A tyrosine, with a tryptophan next to it, lies at the centre of the site on this target, a four helix bundle protein from the FCB group. Charged side chains and patches of aliphatic ones surround the pair. The binder is an 82-residue minibinder that meets this surface with two helices.

Target sequence: MKENVLRKKSLTFAVRIVNLSKYLRENKKEFTLSDQVLRSGTAIGAMICEAERSESTPDFIHKLKIAEKEANETLYWLELLKETQYITQTEYNSINDNTIELIKMLVSSIKTARANYKQQQNSSFVICNS

Starting binder: SDLEKDFAEDLEEIEEIFEKMYQRAAKLIEERNAGDPKLAAKLVKKLERLFKRALLRWQALFLGIPDEELEAALEEVDAAFQ

Backbone model:
């Protein structure tokens, strides 16, 4: 149930990114940055879905790090769109807040998975050495 | 502490990610503005500023720094790129 929150929010975010890309293309005739933000912004949810299908904790962490990479890249394109005046400060703040929320959730998930994996390995080594 | 170790490790990874994004974005700008090197250089300089801003924002997020303090630090970065 809690795991589904990240998937649901990343899907909602992907819809927002698709709509942003359409706005940029149709209303601003901007095609270069719109393609970049579309790719990175929709890849976040795709990688979260892949992580849910992971076969091991290291694979899970790896895929979530890729999702975090895509979210950070999305921040980059959003700020560039603002700095080049294709979106307003208000439009930027709204989408940027969503992106930061996803990054927070991804960082938290990675921290938890990393801690659990280290504990599992340490328990094995302690048994062997005792 | 475990928090300090995790922060340092994640900081190195995010710095590498932002550096790769910067290089890819700079390459894109240079390719699309091959006929106007002055414009390309101007846009690449904007990317350097954005790289530093993105890193500060990530650090503030990880450390829980208040928005007012982050905005002041971002203003310092912006001033350095005048």
């Amino acid at each position: 149930m809690k795991e589904n929150v990240l998937r649901k929010k990343s899907l909602t975010f992907a819809v927002r990114i698709v709509n942003l890309s359409k706005y940029l293309r149709e209303n601003k005739k901007e095609f270069t940055l719109s393609d970049q933000v579309l790719r990175s912004g929709t890849a976040i949810g795709a990688m979260i879905c892949e992580a849910e299908r992971s076969e091991s904790t290291p694979d899970f962490i790896h895929k979530l790090k890729i999702a975090e990479k895509e979210a950070n890249e999305t921040l980059y394109w959003l700020e560039l769109l603002k700095e080049t005046q294709y979106i307003t400060q208000t439009e930027y703040n709204s989408i940027n807040d969503n992106t930061i929320e996803l990054i927070k959730m991804l960082v938290s998930s990675i921290k938890t998975a990393r801690a659990n994996y280290k504990q599992q390995q340490n328990s094995s080594f302690v048994i062997c050495n005792s | 502490s475990d928090l300090e170790k995790d922060f340092a490790e994640d900081l190195e990874e995010i710095e590498e990610i932002f550096e790769k994004m910067y290089q890819r974005a700079a390459k894109l700008i240079e390719e699309r503005n091959a006929g106007d090197p002055k414009l390309a250089a101007k846009l690449v300089k904007k990317l350097e500023r954005l790289f530093k801003r993105a890193l500060l924002r990530w650090q503030a997020l990880f450390l829980g720094i208040p928005d007012e303090e982050l905005e002041a630090a971002l203003e310092e970065v912006d001033a350095a790129f005048q």

The central tyrosine is target Y76, flanked by binder M21 from helix 1 and binder L47 and L50 from helix 2. All structures here are predicted, and changes in binding are computed rather than measured. Each trial mutates the parent, meaning the best design so far, and is compared with it.

## Trial 1: L61->I

With L61->I, predicted affinity rises sharply. The leucine, on helix 2, rests against target I103 and K104; isoleucine keeps both and also reaches V107. Branching nearer the backbone probably suits this largely aliphatic patch, though contacts shift elsewhere too, including a new salt bridge from binder E13 to target K69. The variant becomes the parent.

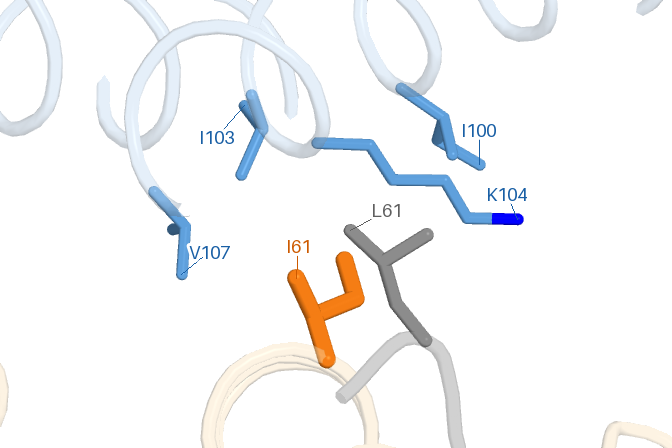
L61->I, with the old side chain gray, the new one orange, and target I100, I103, K104 and V107 blue. Each close-up shows one of several predicted models, with close polar atoms joined by dashes; the text follows the consensus of the predictions, so the two can differ.

## Trial 2: I17->L

I17->L, on helix 1, is predicted to strengthen binding and is kept. Both side chains lie against target K69. Leucine generally favors a helix more than isoleucine does, which may help, but the contacts alone do not explain the gain.

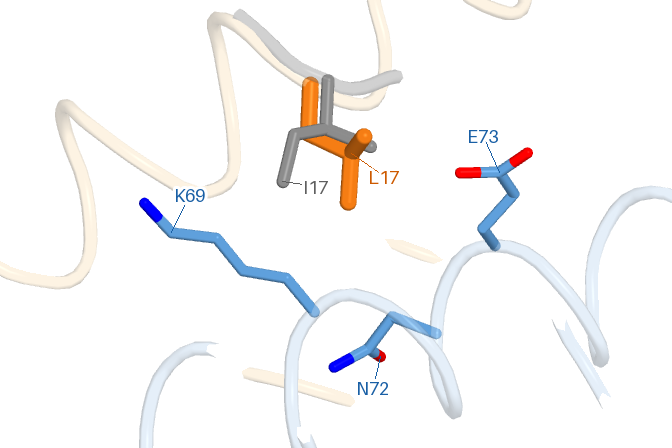
I17->L beside target K69, N72 and E73.

## Trial 3: R57->T

R57->T leaves predicted affinity about the same. Arginine on helix 2 leans on target I100, whereas the shorter threonine only grazes I100 and L75. The long, charged side chain appears dispensable, but the parent stays as it is.

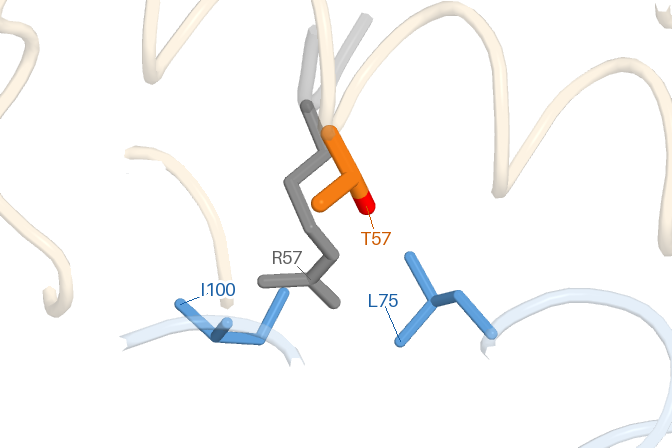
R57->T near target L75 and I100.

## Trial 4: F18->I + K46->Y

The pair F18->I + K46->Y brings a large predicted loss and is dropped. On helix 1, position 18 still touches target N72. On helix 2, tyrosine replaces the lysine's salt bridge to target E83 with a hydrogen bond. Binder D2 and E13 also lose their bridges to target K118 and K69. Poorer charge pairing may contribute, but neither mutation can be blamed alone.

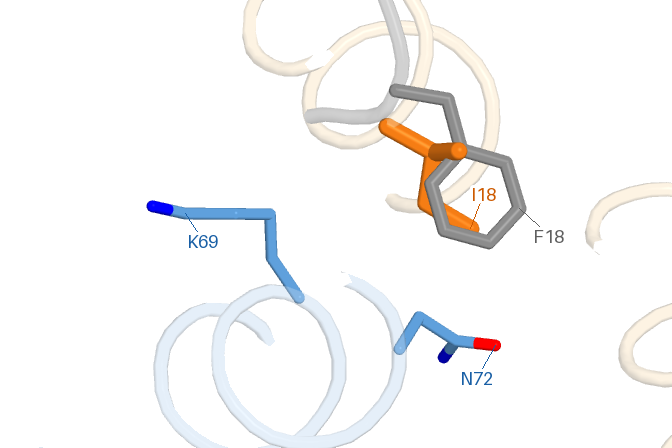
F18->I by target K69 and N72, with the old binder laid onto the new pose.

## Trial 5: F51->A

F51->A ranks higher and is carried forward. At this helix 2 position, both residues only brush target Y76. The new contacts arise elsewhere: binder L47 and L50 settle against target L80, and binder R32 hydrogen-bonds to target Y86. Removing the bulky ring may let its neighbours seat better.

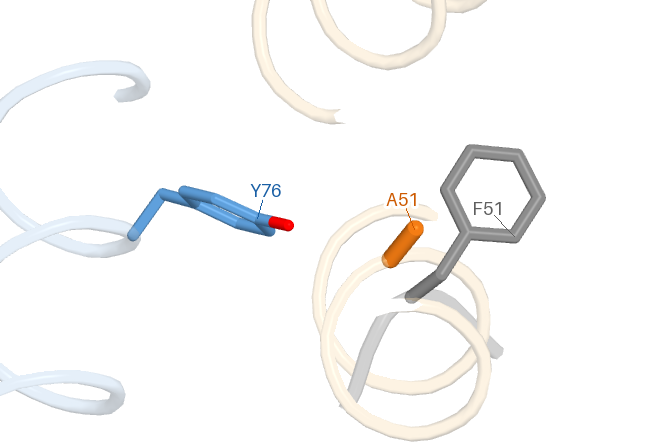
F51->A next to target Y76.

## Trial 6: L50->R

Predicted affinity holds steady with L50->R. Leucine on helix 2 touches target Y76, E79, L80 and E83. Arginine gives up Y76 and L80, forms a salt bridge with E83 and approaches the positive target K82. These effects plausibly cancel, and leucine stays.

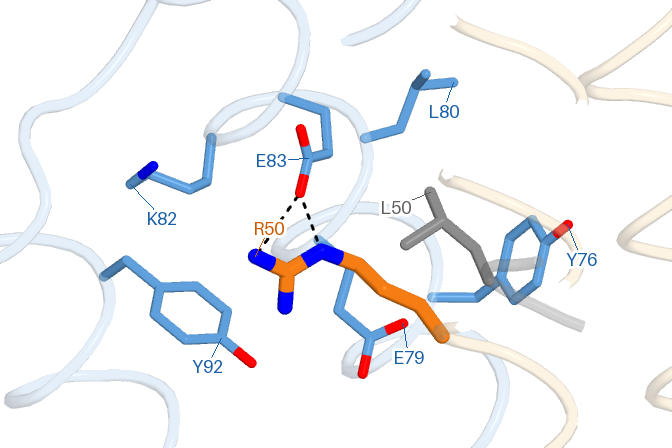
L50->R among target Y76, E79, L80, K82 and E83.

## Trial 7: L50->V

L50->V ranks level with the parent and is not adopted. Valine no longer reaches target L80 but still meets Y76, E79 and E83, so a smaller hydrophobic group seems sufficient.

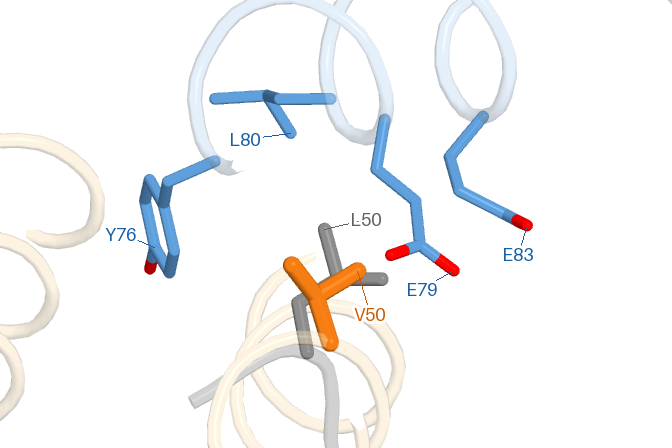
L50->V with target Y76, E79, L80 and E83.

## Trial 8: L47->I + R57->Y

With L47->I + R57->Y, both on helix 2, predicted affinity decreases. Isoleucine has a backbone hydrogen bond with target Y76 but lacks the leucine's contact with target L80. Tyrosine, like arginine, lies against target I100, while binder D67 loses a salt bridge to target K104. Either mutation could be responsible, and neither is kept.

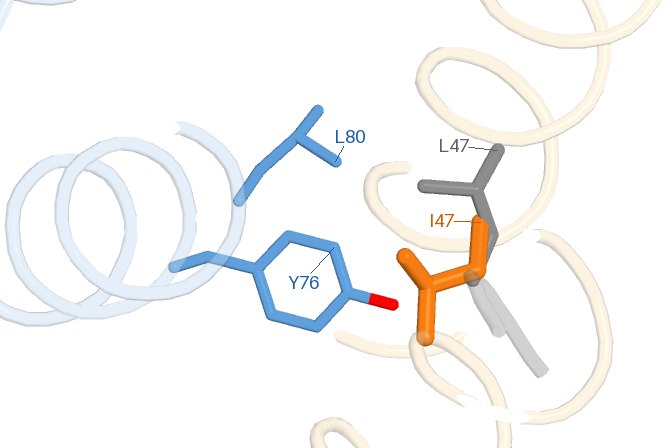
L47->I beside target Y76 and L80.

## Trial 9: E9->H

E9->H makes no appreciable difference to predicted affinity. Glutamate on helix 1 only skims target K65, and histidine is similarly marginal to K65 and R114. The position seems peripheral, and the parent keeps glutamate.

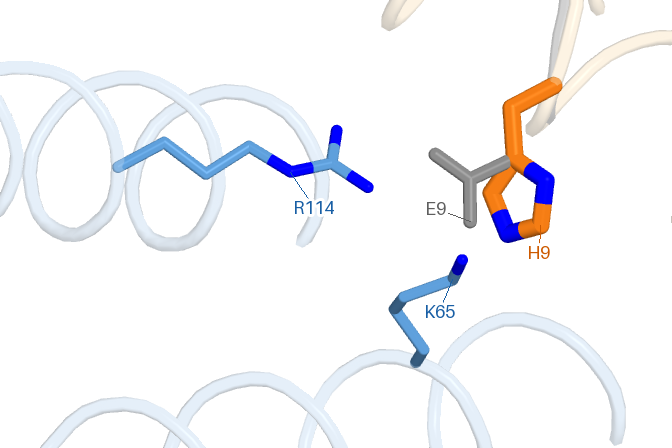
E9->H near target K65 and R114.

## Trial 10: M21->E

M21->E is predicted to weaken binding greatly and is discarded. Methionine lies across target E73, Y76 and W77. Glutamate loses W77, adds target K69 and N72, and hydrogen-bonds to the E73 backbone, but its charge sits close to that of E73. Repulsion and the cost of partly burying a carboxylate probably outweigh the new contacts.

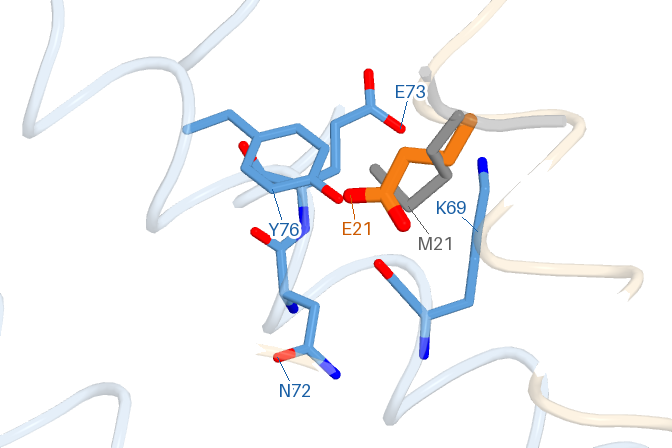
M21->E among target K69, N72, E73 and Y76, with the old binder laid onto the new pose.

## Trial 11: F62->E

After F62->E, predicted affinity is essentially unchanged, so the parent stands. This helix 2 position keeps its backbone hydrogen bond with target K111, while side-chain contact moves from K111 to target V107. A backbone bond need not depend on the side chain, which may explain the tolerance even with the negative target E68 nearby.

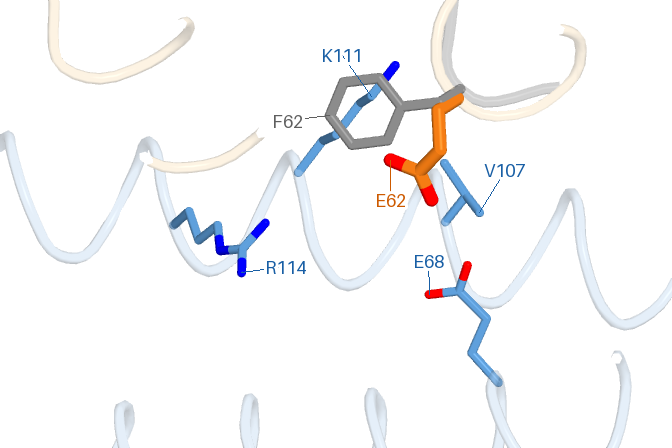
F62->E with target E68, V107, K111 and R114.

## Trial 12: F18->L

F18->L ranks about the same and is not retained. Phenylalanine rests on target N72; leucine loses that contact and scarcely reaches target Y76. The ring appears unnecessary, so its removal alone is unlikely to explain trial 4.

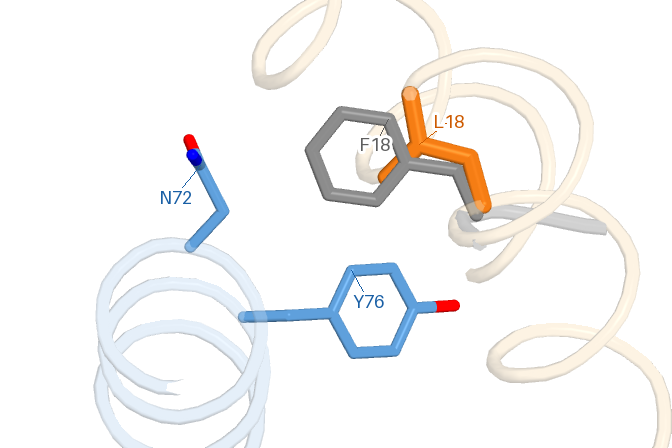
F18->L near target N72 and Y76.

## Trial 13: M21->T + R57->T

Together, M21->T + R57->T give a predicted gain, and both enter the parent. Binder T21 keeps contact with target Y76 and W77 while withdrawing from E73, and binder T57 meets target L75 in place of I100. Binder A25 also comes against Y76. R57->T alone is neutral in trial 3, which hints at a role for T21, but that trial has a different parent, so the credit stays with the pair.

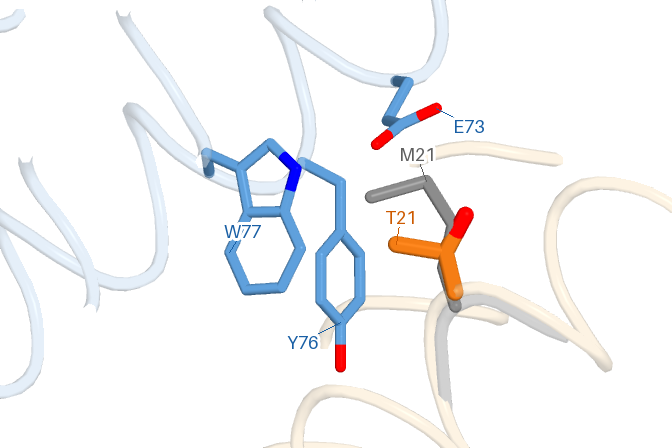
M21->T beside target E73, Y76 and W77.

## Trial 14: L50->V

In the new parent, L50->V again has little effect on predicted affinity. Valine keeps target Y76 and E79 but loses L80 and E83. Binder F18 and A51 gain contact with Y76, perhaps compensating. Leucine remains.

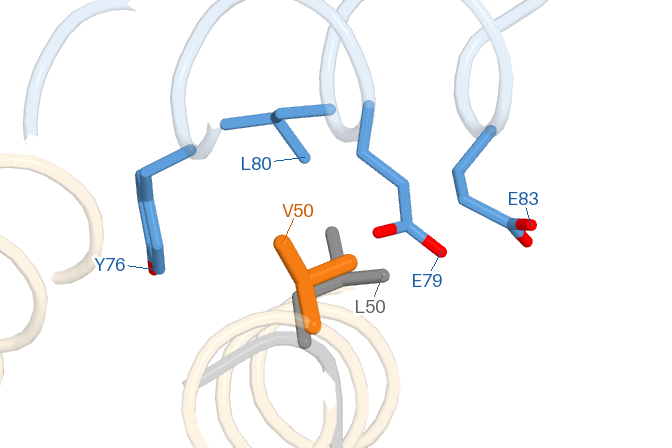
L50->V among target Y76, E79, L80 and E83.

## Trial 15: A25->V

With A25->V, predicted affinity falls steeply, so alanine stays. Both residues face target Y76 and W77 from helix 1. Further along that helix, L28 loses target Q36 and R32 loses its hydrogen bond to target Y86. A likely reading is that alanine already fills the space against the rings, and valine's extra methyl groups push the helix away.

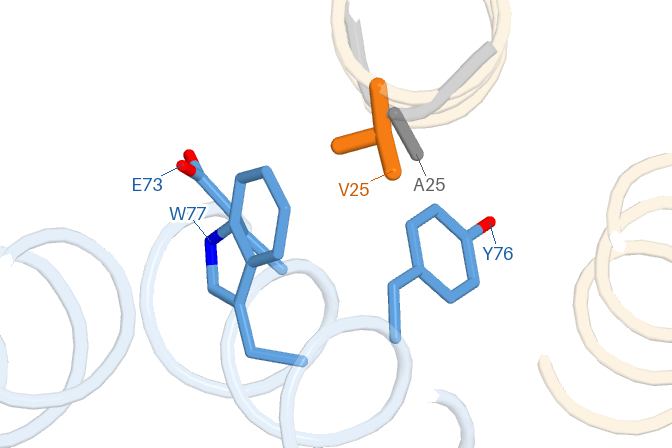
A25->V by target E73, Y76 and W77, with the old binder laid onto the new pose.

## Trial 16: D10->W

D10->W ranks lower and is set aside. Aspartate on helix 1 forms salt bridges with target K65 and R114. Tryptophan instead spreads over target K65, E68, V107 and I110 and hydrogen-bonds to E68, while binder E13 loses its bridge to target K69. Although binder D6 and E9 now pair with R114, added bulk seems a poor substitute for an acid between basic residues.

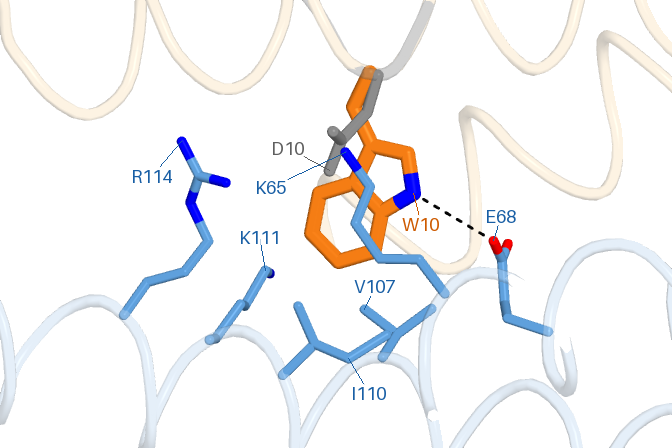
D10->W among target K65, E68, V107, I110 and R114.

## Trial 17: L28->I

L28->I is predicted neither to strengthen nor to weaken binding appreciably. This helix 1 position keeps target T32 and trades target Q36 for L33, apparently an even exchange. The parent is unchanged.

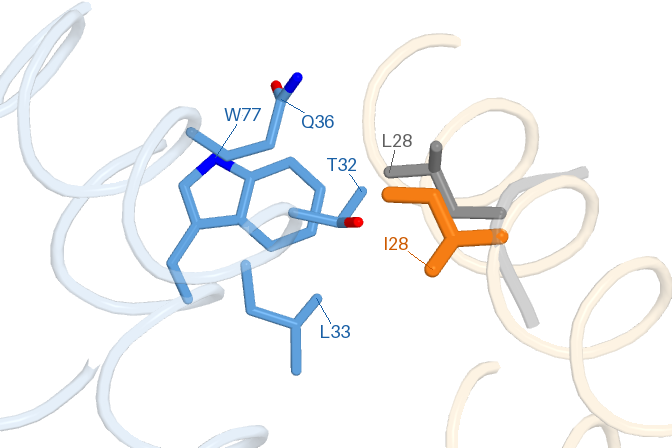
L28->I near target T32, L33, Q36 and W77.

## Trial 18: R24->K

Predicted affinity hardly moves with R24->K, on helix 1. Both residues pair with target E73 and sit near the positive target R39. Lysine loses a hydrogen bond to target Q36 but gains contact with W77. The shared salt bridge may be what matters, and arginine is retained.

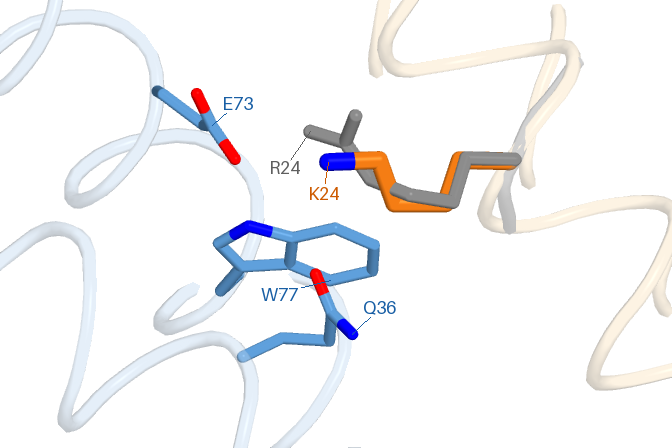
R24->K beside target Q36, E73 and W77.

## Trial 19: E13->R

E13->R ranks alongside the parent and is not taken up. Glutamate on helix 1 bridges target K65 and K69; arginine pairs with target E68 instead, at the price of lying near K65. Binder D10 loses its bridge to K65 as binder D6 gains one to target R114. This mixed-charge surface seems to offer a partner for either sign.

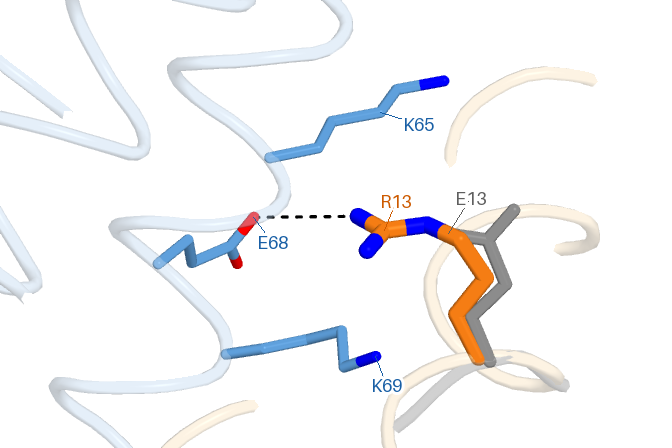
E13->R with target K65, E68 and K69.

## The final design

The best design comes from trial 13 and carries I17->L + M21->T + F51->A + R57->T + L61->I. It ranks far higher than the start, and its interface is predicted with confidence.

Final binder: SDLEKDFAEDLEEIEELFEKTYQRAAKLIEERNAGDPKLAAKLVKKLERLAKRALLTWQAIFLGIPDEELEAALEEVDAAFQ

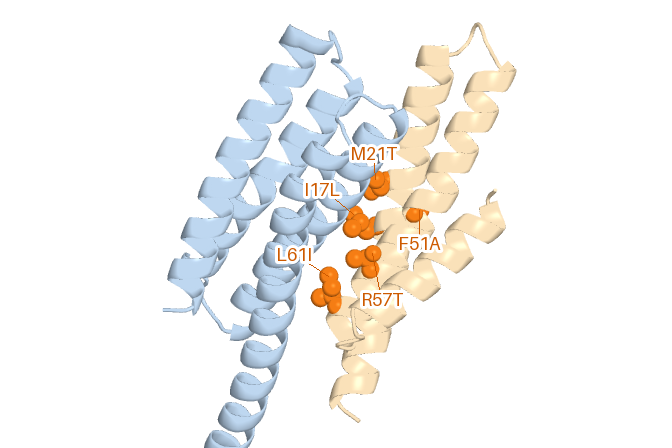
The final complex, with the target pale blue, the binder pale orange, and side chains that differ from the start as orange spheres.

## What this target wants

At the centre, the predictions favor compact, uncharged side chains against target Y76 and W77: alanine at binder position 25 and threonine at 21, the latter tested only alongside T57. They also favor isoleucine at 61 for the patch around target I103 and V107, leucine at 17 against target K69, and alanine at 51, beside the binder leucines 47 and 50 that cover target L80.

Around this core, the favored design pairs charges. Binder D2, D6 and D10 face the basic region of target K65, R114 and K118, while binder R24, K46, R49 and R53 meet target E73, E79 and E83. Binder positions 9, 13, 24, 28, 50 and 62 tolerate the substitutions tried without a predicted gain.

The predictions argue most clearly against an acid at binder position 21, valine's extra bulk at 25, and tryptophan in place of the aspartate at 10. F18->I + K46->Y and L47->I + R57->Y are also disfavored, although the evidence applies only to each pair as a whole.